The target is the SseB protein N-terminal domain-containing protein from Leucobacter komagatae.

Target sequence: MIPPVLYLPMRMSDDGTSGADLRELPDGRRALLAYTALDRLALQCGEEQPWSLVGIEALAELKSEHKFDVVAFDPEIAPQLRVGGKLL

Starting antibody Fv, with heavy chain (HC) and light chain (LC) each numbered sequentially: VH: QVQLQQSAAELARPGASVKMSCKASGYGAKIANIHWVKQRPGQGLEWIGYIELNTGFTEYNQNFKDKTTLTADKSSSTAYMQLNSLTSEDSAVYYCARVRPTLSLAYWGQGTLVTVSA VL: DIVLTQSPASLAVSLGQRATISCRASESVKGEYFNYLNWFQQTPGQPPKLLIYGGSKLESGVPARFSGSGSGTDFSLNIHPMEEDDTAMYFCQQSHEVPWTFGGGTKLEIK

This is the structural model for those sequences.
Amino acid sequence: MIPPVLYLPMRMSDDGTSGADLRELPDGRRALLAYTALDRLALQCGEEQPWSLVGIEALAELKSEHKFDVVAFDPEIAPQLRVGGKLL
Amino acid sequence: QVQLQQSAAELARPGASVKMSCKASGYGAKIANIHWVKQRPGQGLEWIGYIELNTGFTEYNQNFKDKTTLTADKSSSTAYMQLNSLTSEDSAVYYCARVRPTLSLAYWGQGTLVTVSA
Amino acid sequence: DIVLTQSPASLAVSLGQRATISCRASESVKGEYFNYLNWFQQTPGQPPKLLIYGGSKLESGVPARFSGSGSGTDFSLNIHPMEEDDTAMYFCQQSHEVPWTFGGGTKLEIK
Repeated sequence: MIPPVLYLPMRMSDDGTSGADLRELPDGRRALLAYTALDRLALQCGEEQPWSLVGIEALAELKSEHKFDVVAFDPEIAPQLRVGGKLL
Repeated sequence: QVQLQQSAAELARPGASVKMSCKASGYGAKIANIHWVKQRPGQGLEWIGYIELNTGFTEYNQNFKDKTTLTADKSSSTAYMQLNSLTSEDSAVYYCARVRPTLSLAYWGQGTLVTVSA
Repeated sequence: DIVLTQSPASLAVSLGQRATISCRASESVKGEYFNYLNWFQQTPGQPPKLLIYGGSKLESGVPARFSGSGSGTDFSLNIHPMEEDDTAMYFCQQSHEVPWTFGGGTKLEIK
């Protein structure tokens, strides 16, 4: 059985480096956006959105780096947060 | 502008190996998913597999698993494909292509011609 | 493996008329939100060019005379009106299941 993987929308910096797209929730917590299927990422983030694969066990490693407080699985993205087929 | 630039044509002997490159440029190039496709002269298209530049993760068509090796250099946004144990059946044009979240191969390199002759 | 069967293998169409190419998949290529069926045009010496993705979505920069329809297992590419530049090979391709597979191709030419 193939272990589960997640699709993370990635934010590209001007210098060409990349990182996971983190969003601040209304309560001040930071959320990692994660999608359980790539077509869900395409629908919500855009058809030009860069992404990366991550194994589910790698989330524990990412969380241990203290980059985010929660994981948002398959979040809906408001249309105004997309431009040119990708997240703002 | 998203682009893929492939390395020059290769002429090789049976039993040898060749290694070709596909350099990605444009938005998101360093983390691109690069797919490889074979086309023998006057014939259809065969999907070989892909590599994710960000992680080195690969997935292969089982028919090509023993024939091909996909590698990447993230710092130069370059994917590589090595063909091993060449036979005349390996003579073909090899394309790289970049996929979008819709799993559509929207951007293609110009192709690398490999000719295997005795 | 998902087998894609294209028909016809060869097609000649008069300028200005409609060309229709079909693609039948041995298994459904429909995901939750998309049909993972794409159409490509290829002229000699050139890489394939994406025309239609998602079964029916027109790729940016592709003329509106190209259209795709169908869902699940049965898909069609339509070209109307047929123009001289449309002489090429056409391939359907599925990206729903590894290994990704292509149809056998349809040669389209002016009658």

All structures and binding outcomes here are computed predictions, with no measured affinities behind them.

The first step, LC F34Y in CDR-L1, reduced predicted binding. The phenylalanine had packed against target D39 and A42, and the variant could not be placed reliably. The added hydroxyl may have been hard to accommodate against this helix.

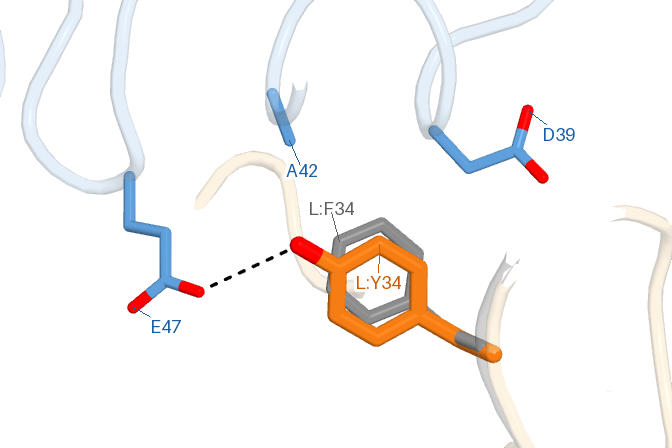
LC F34Y near target D39, A42 and E47, with the old side chain gray, the new one orange and target residues blue. Dashes in these pictures mark polar contacts in a single prediction; some don't hold up in repeat predictions, and the text doesn't count them.

HC V99I in CDR-H3 was expected to hurt. Valine had rested on target W51, and isoleucine left the binding arrangement uncertain, perhaps because there was little room for an extra carbon.

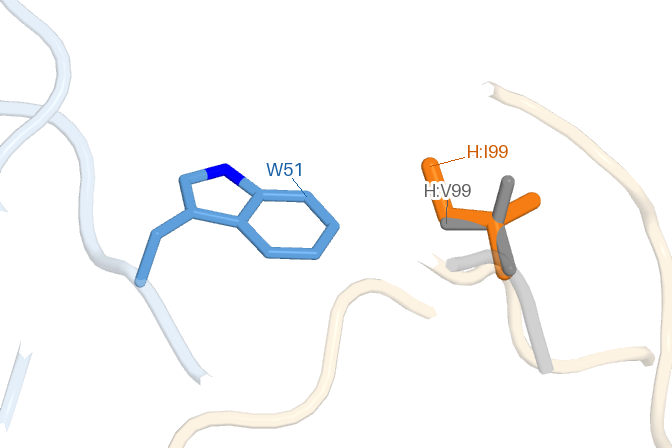
HC V99I beside target W51.

With HC T102L, also in CDR-H3, predicted binding fell. Threonine had packed on target E47, while leucine also reached D39 and A42. However, HC V99 lost target W51, HC P101 lost L38, and HC Y107 lost its hydrogen bond to E48, suggesting that the larger side chain displaced the loop.

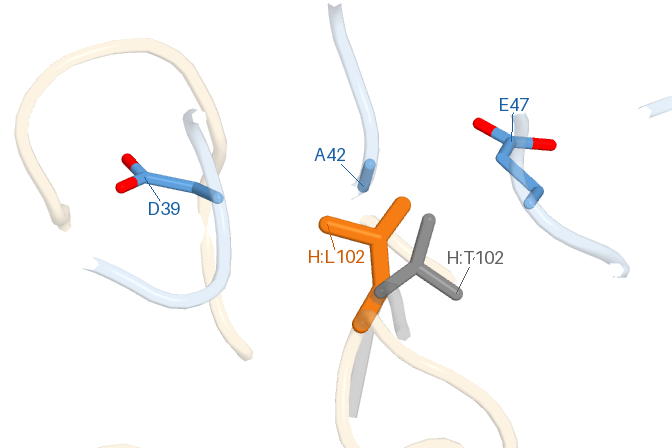
HC T102L with target D39, A42 and E47.

LC K57Q in CDR-L2 lowered predicted binding. The lysine had only grazed target E47, and the variant yielded no dependable model. Positive charge near that glutamate may have mattered even without close contact.

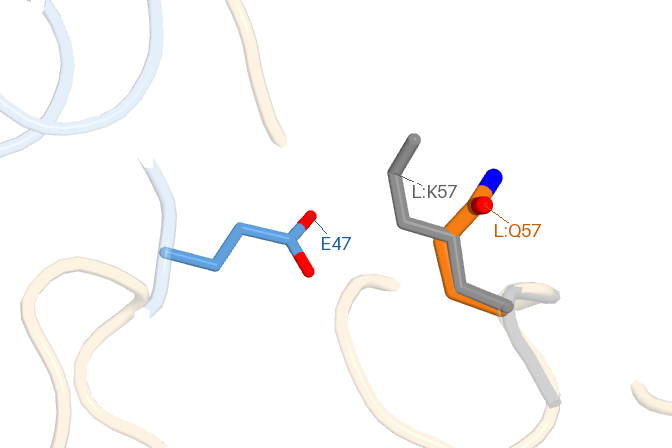
LC K57Q near target E47.

The next step combined HC G28A in CDR-H1 with HC E52Y, N54D and F57I in CDR-H2, and predicted binding improved. Alanine packed on target M12 and P50, which glycine had hardly reached. Tyrosine gave up glutamate's hydrogen bonds to target S52 and the L53 backbone, but bonded to W51 and lay across the W51–L53 strand. Aspartate kept the hydrogen bond to target S52, isoleucine touched V54 as well as L53, and HC T55 now bonded to the L53 backbone. Fuller packing plausibly helped, though no substitution could be credited alone. All four were carried forward.

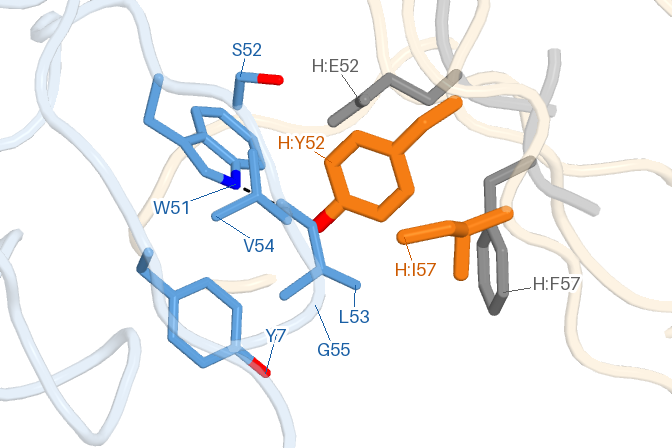
HC E52Y and F57I along target W51, S52, L53 and V54.

HC P101W in CDR-H3 sharply reduced predicted binding. Proline had nestled among target L38, L41, A42, E47 and W51, and no credible complex emerged with tryptophan, which was probably too bulky for that space.

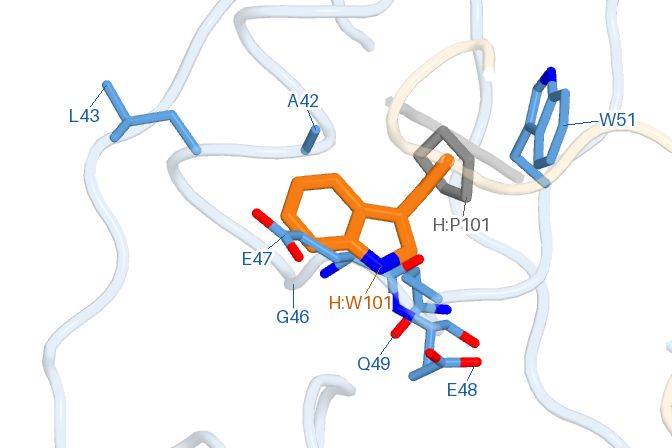
HC P101W, overlaid on the earlier design's pose, with target A42, E47 and W51.

Together, HC Y50H, D54Y and T55Y in CDR-H2 and LC F34Y were expected to hurt. HC Y54 and Y55 traded their predecessors' hydrogen bonds for packing around target M10 and a bond to the S18 backbone. HC H50 had no steady contact, LC Y34 only brushed target D39, HC Y27 and A28 lost M12, and HC Y52 lost its bond to W51. Since LC F34Y had been unfavorable alone, the new HC tyrosines could not be judged separately.

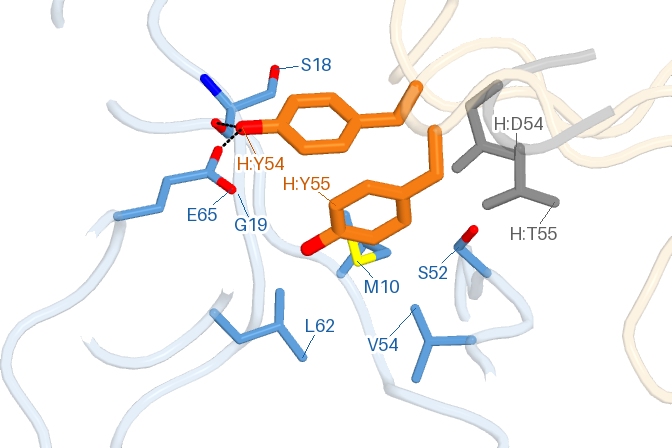
HC T55Y and D54Y with target M10, S18, G19, S52, V54 and L62.

LC Y53D, a framework substitution, caused a large drop in predicted binding. Tyrosine had packed on and hydrogen-bonded to target E47, whereas aspartate made no lasting contact. Its negative charge probably also repelled the glutamate.

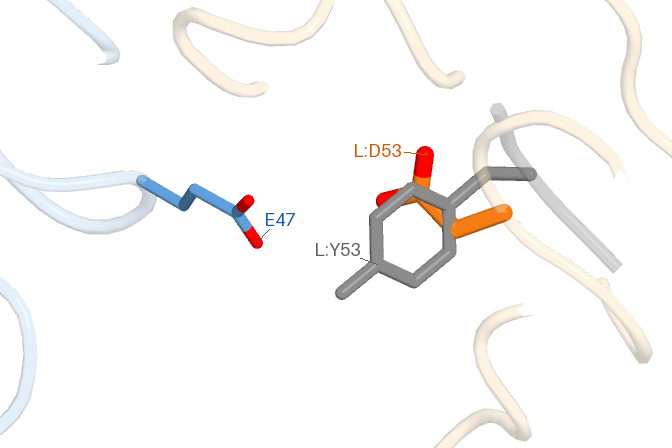
LC Y53D near target E47.

Combining HC Y27F and P101R with LC E32K and Y33K left predicted binding greatly reduced, with no trustworthy structure. The step removed the well-enclosed proline, the salt bridge from LC E32 to target R40, and the LC Y33 ring that covered target D39, R40 and L43. Lysine near R40 may have added repulsion, but the causes could not be separated.

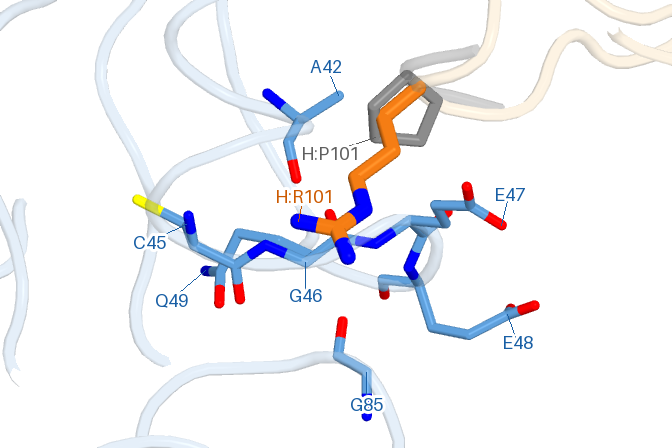
HC P101R, overlaid on the earlier design's pose, with target A42, E47, E48 and Q49.

HC Y27V, Y52F and L103I with LC F34G were expected to hurt badly. The original residues had touched target M12, P50 and K86, the W51–L53 strand, L38, and D39 and A42, respectively. The variant's position was unresolved, but losing two aromatic rings and a hydrogen-bonding hydroxyl plausibly weakened several patches at once.

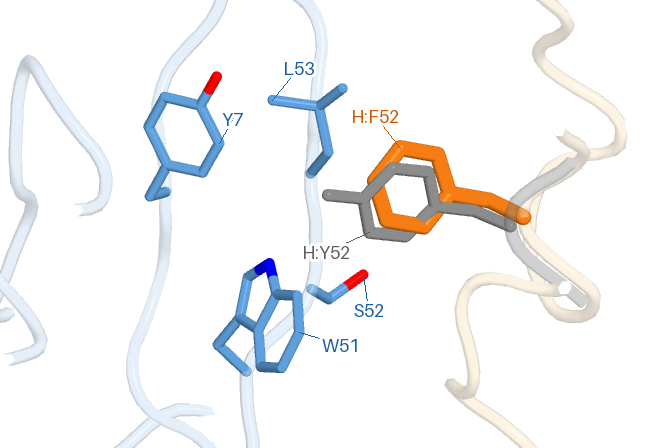
HC Y52F, overlaid on the earlier design's pose, with target Y7, W51, S52 and L53.

On its own, HC P101G reduced predicted binding steeply and gave no reliable complex. Glycine would leave the space between the target helix and W51 unfilled and make CDR-H3 more flexible. Alongside the tryptophan result, this suggested that proline's compact, rigid shape mattered.

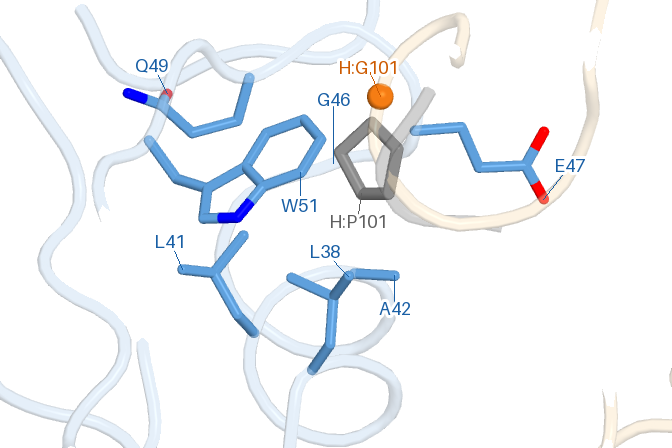
HC P101G, overlaid on the earlier design's pose, with target L38, L41, A42, E47 and W51.

HC I31Y in CDR-H1 improved predicted binding and joined the best design so far. Isoleucine had packed on target M10 and P50. Tyrosine covered M10, M12 and S18 and hydrogen-bonded to S18, as did the neighboring HC K30. A ring with a polar tip seemed well suited to methionines bordered by a serine.

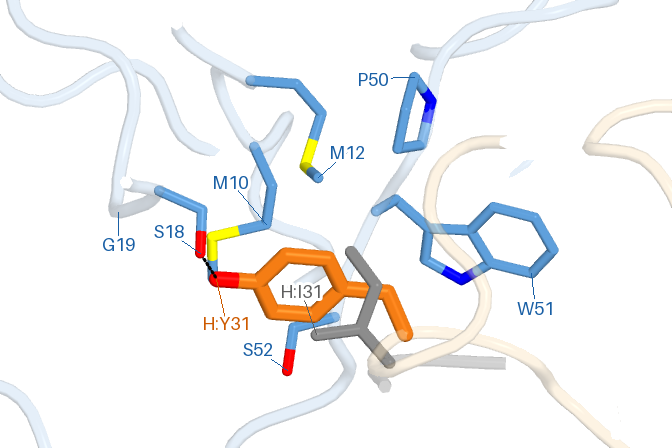
HC I31Y with target M10, M12, S18 and P50.

LC Y36H in CDR-L1 was expected to help, and it was kept. Tyrosine had packed on target D39, which histidine scarcely touched, while HC D54 gained packing on target S52. These contacts did not clearly explain the gain.

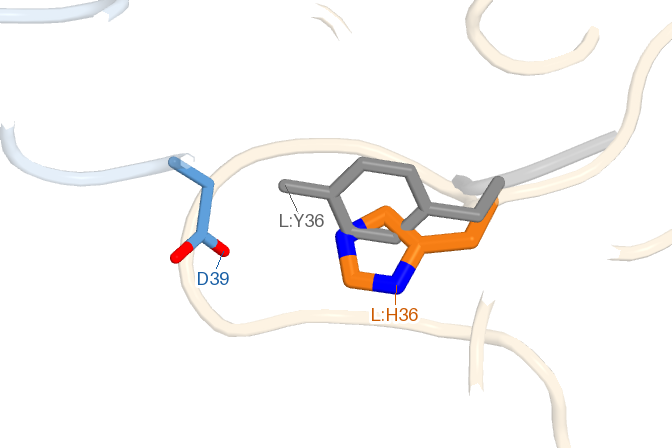
LC Y36H near target D39.

When HC Y27H, V99I and P101G were joined with LC Y53R, predicted binding dropped heavily. No convincing model showed whether histidine kept the packing on target M12, P50 and K86, or whether arginine paired with E47. HC V99I and P101G, both beside target W51, had each hurt alone and could have accounted for the loss.

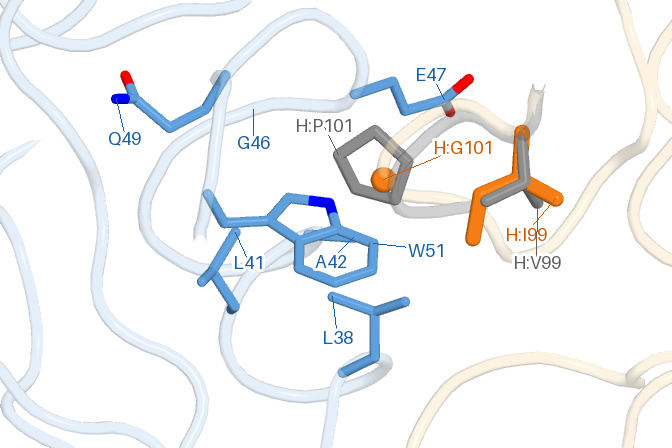
HC P101G and V99I with target L41, A42, E47 and W51.

Predicted binding was reduced by LC Y33G in CDR-L1. Tyrosine had lain over target D39, R40 and L43, and glycine held no steady contact. The ring's broad cover of the helix was the likely missing contribution.

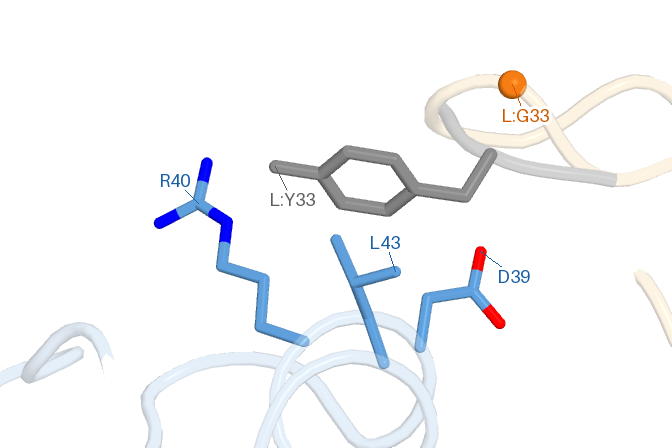
LC Y33G with target D39, R40 and L43.

HC Y52R, I57M and P101T together with LC F34Y were expected to hurt severely. The original residues had gripped the target's W51–V54 strand and the nearby helix, and the variant could not be positioned with confidence. Earlier steps cast suspicion on the proline replacement and LC F34Y, leaving the other two substitutions unresolved.

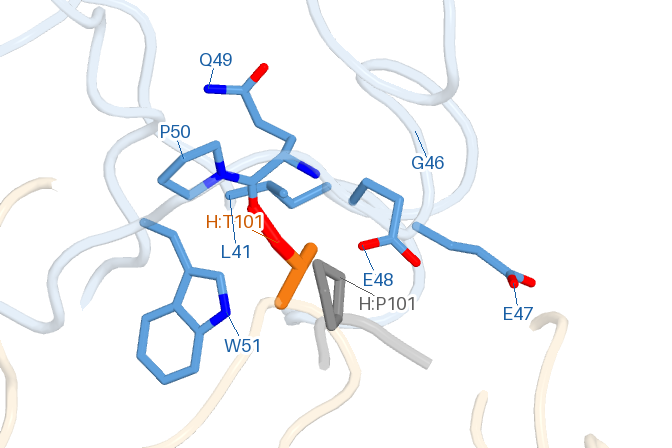
HC P101T with target L41, E47, Q49 and W51.

HC Y52H in CDR-H2 left predicted binding essentially unchanged and was not adopted. Histidine lost tyrosine's contacts with target W51 but still packed on S52 and L53, and it hydrogen-bonded to the L53 backbone. Either polar ring apparently suited this strand.

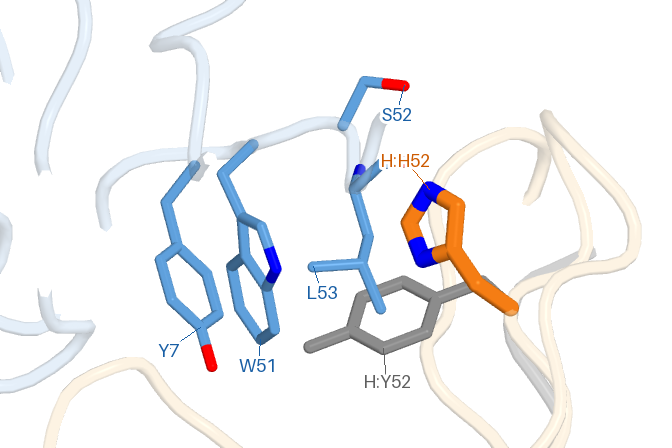
HC Y52H with target W51, S52 and L53.

With HC Y27F in CDR-H1, predicted binding stayed about level, so tyrosine was retained. Phenylalanine packed on the same target residues, M12, P50 and K86, implying that the hydroxyl contributed little.

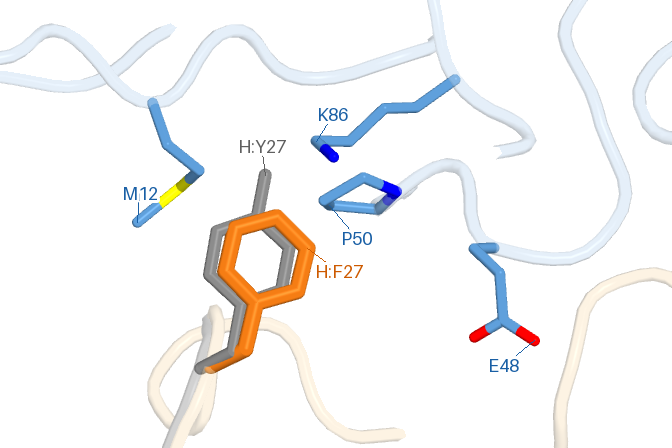
HC Y27F with target M12, P50 and K86.

The best design overall carried HC G28A, I31Y, E52Y, N54D and F57I with LC Y36H. Its predicted binding was greatly improved over the start, and its interface was modelled with confidence.

Final sequence: VH: QVQLQQSAAELARPGASVKMSCKASGYAAKYANIHWVKQRPGQGLEWIGYIYLDTGITEYNQNFKDKTTLTADKSSSTAYMQLNSLTSEDSAVYYCARVRPTLSLAYWGQGTLVTVSA VL: DIVLTQSPASLAVSLGQRATISCRASESVKGEYFNHLNWFQQTPGQPPKLLIYGGSKLESGVPARFSGSGSGTDFSLNIHPMEEDDTAMYFCQQSHEVPWTFGGGTKLEIK

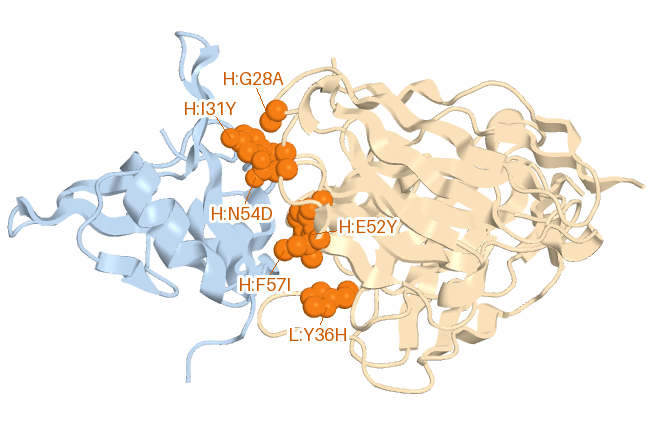
The final complex, with the target pale blue, the binder pale orange and side chains that differ from the start as orange spheres.

The predictions favored a compact CDR-H3 against the target helix, E47 and W51, with proline at HC 101, valine at HC 99 and threonine at HC 102. On the helix around target D39, they favored tyrosine at LC 33, phenylalanine at LC 34 and histidine at LC 36. Target E47 was best served by tyrosine at LC 53 and lysine at LC 57, which formed a salt bridge with it in the final model. Salt bridges from HC R100 to target E48 and LC E32 to target R40 were also present, though neither was tested alone.

Across target M10, M12, S18 and P50, the models preferred tyrosine at HC 31 and accepted tyrosine or phenylalanine at HC 27. Along the target's W51–V54 strand, tyrosine or histidine served at HC 52. HC A28, D54 and I57 were favored only as part of a group. The changes they argued against were replacing HC P101, enlarging HC V99 or T102, adding a hydroxyl to LC F34, stripping the ring from LC Y33, and adding negative or removing positive charge near target E47.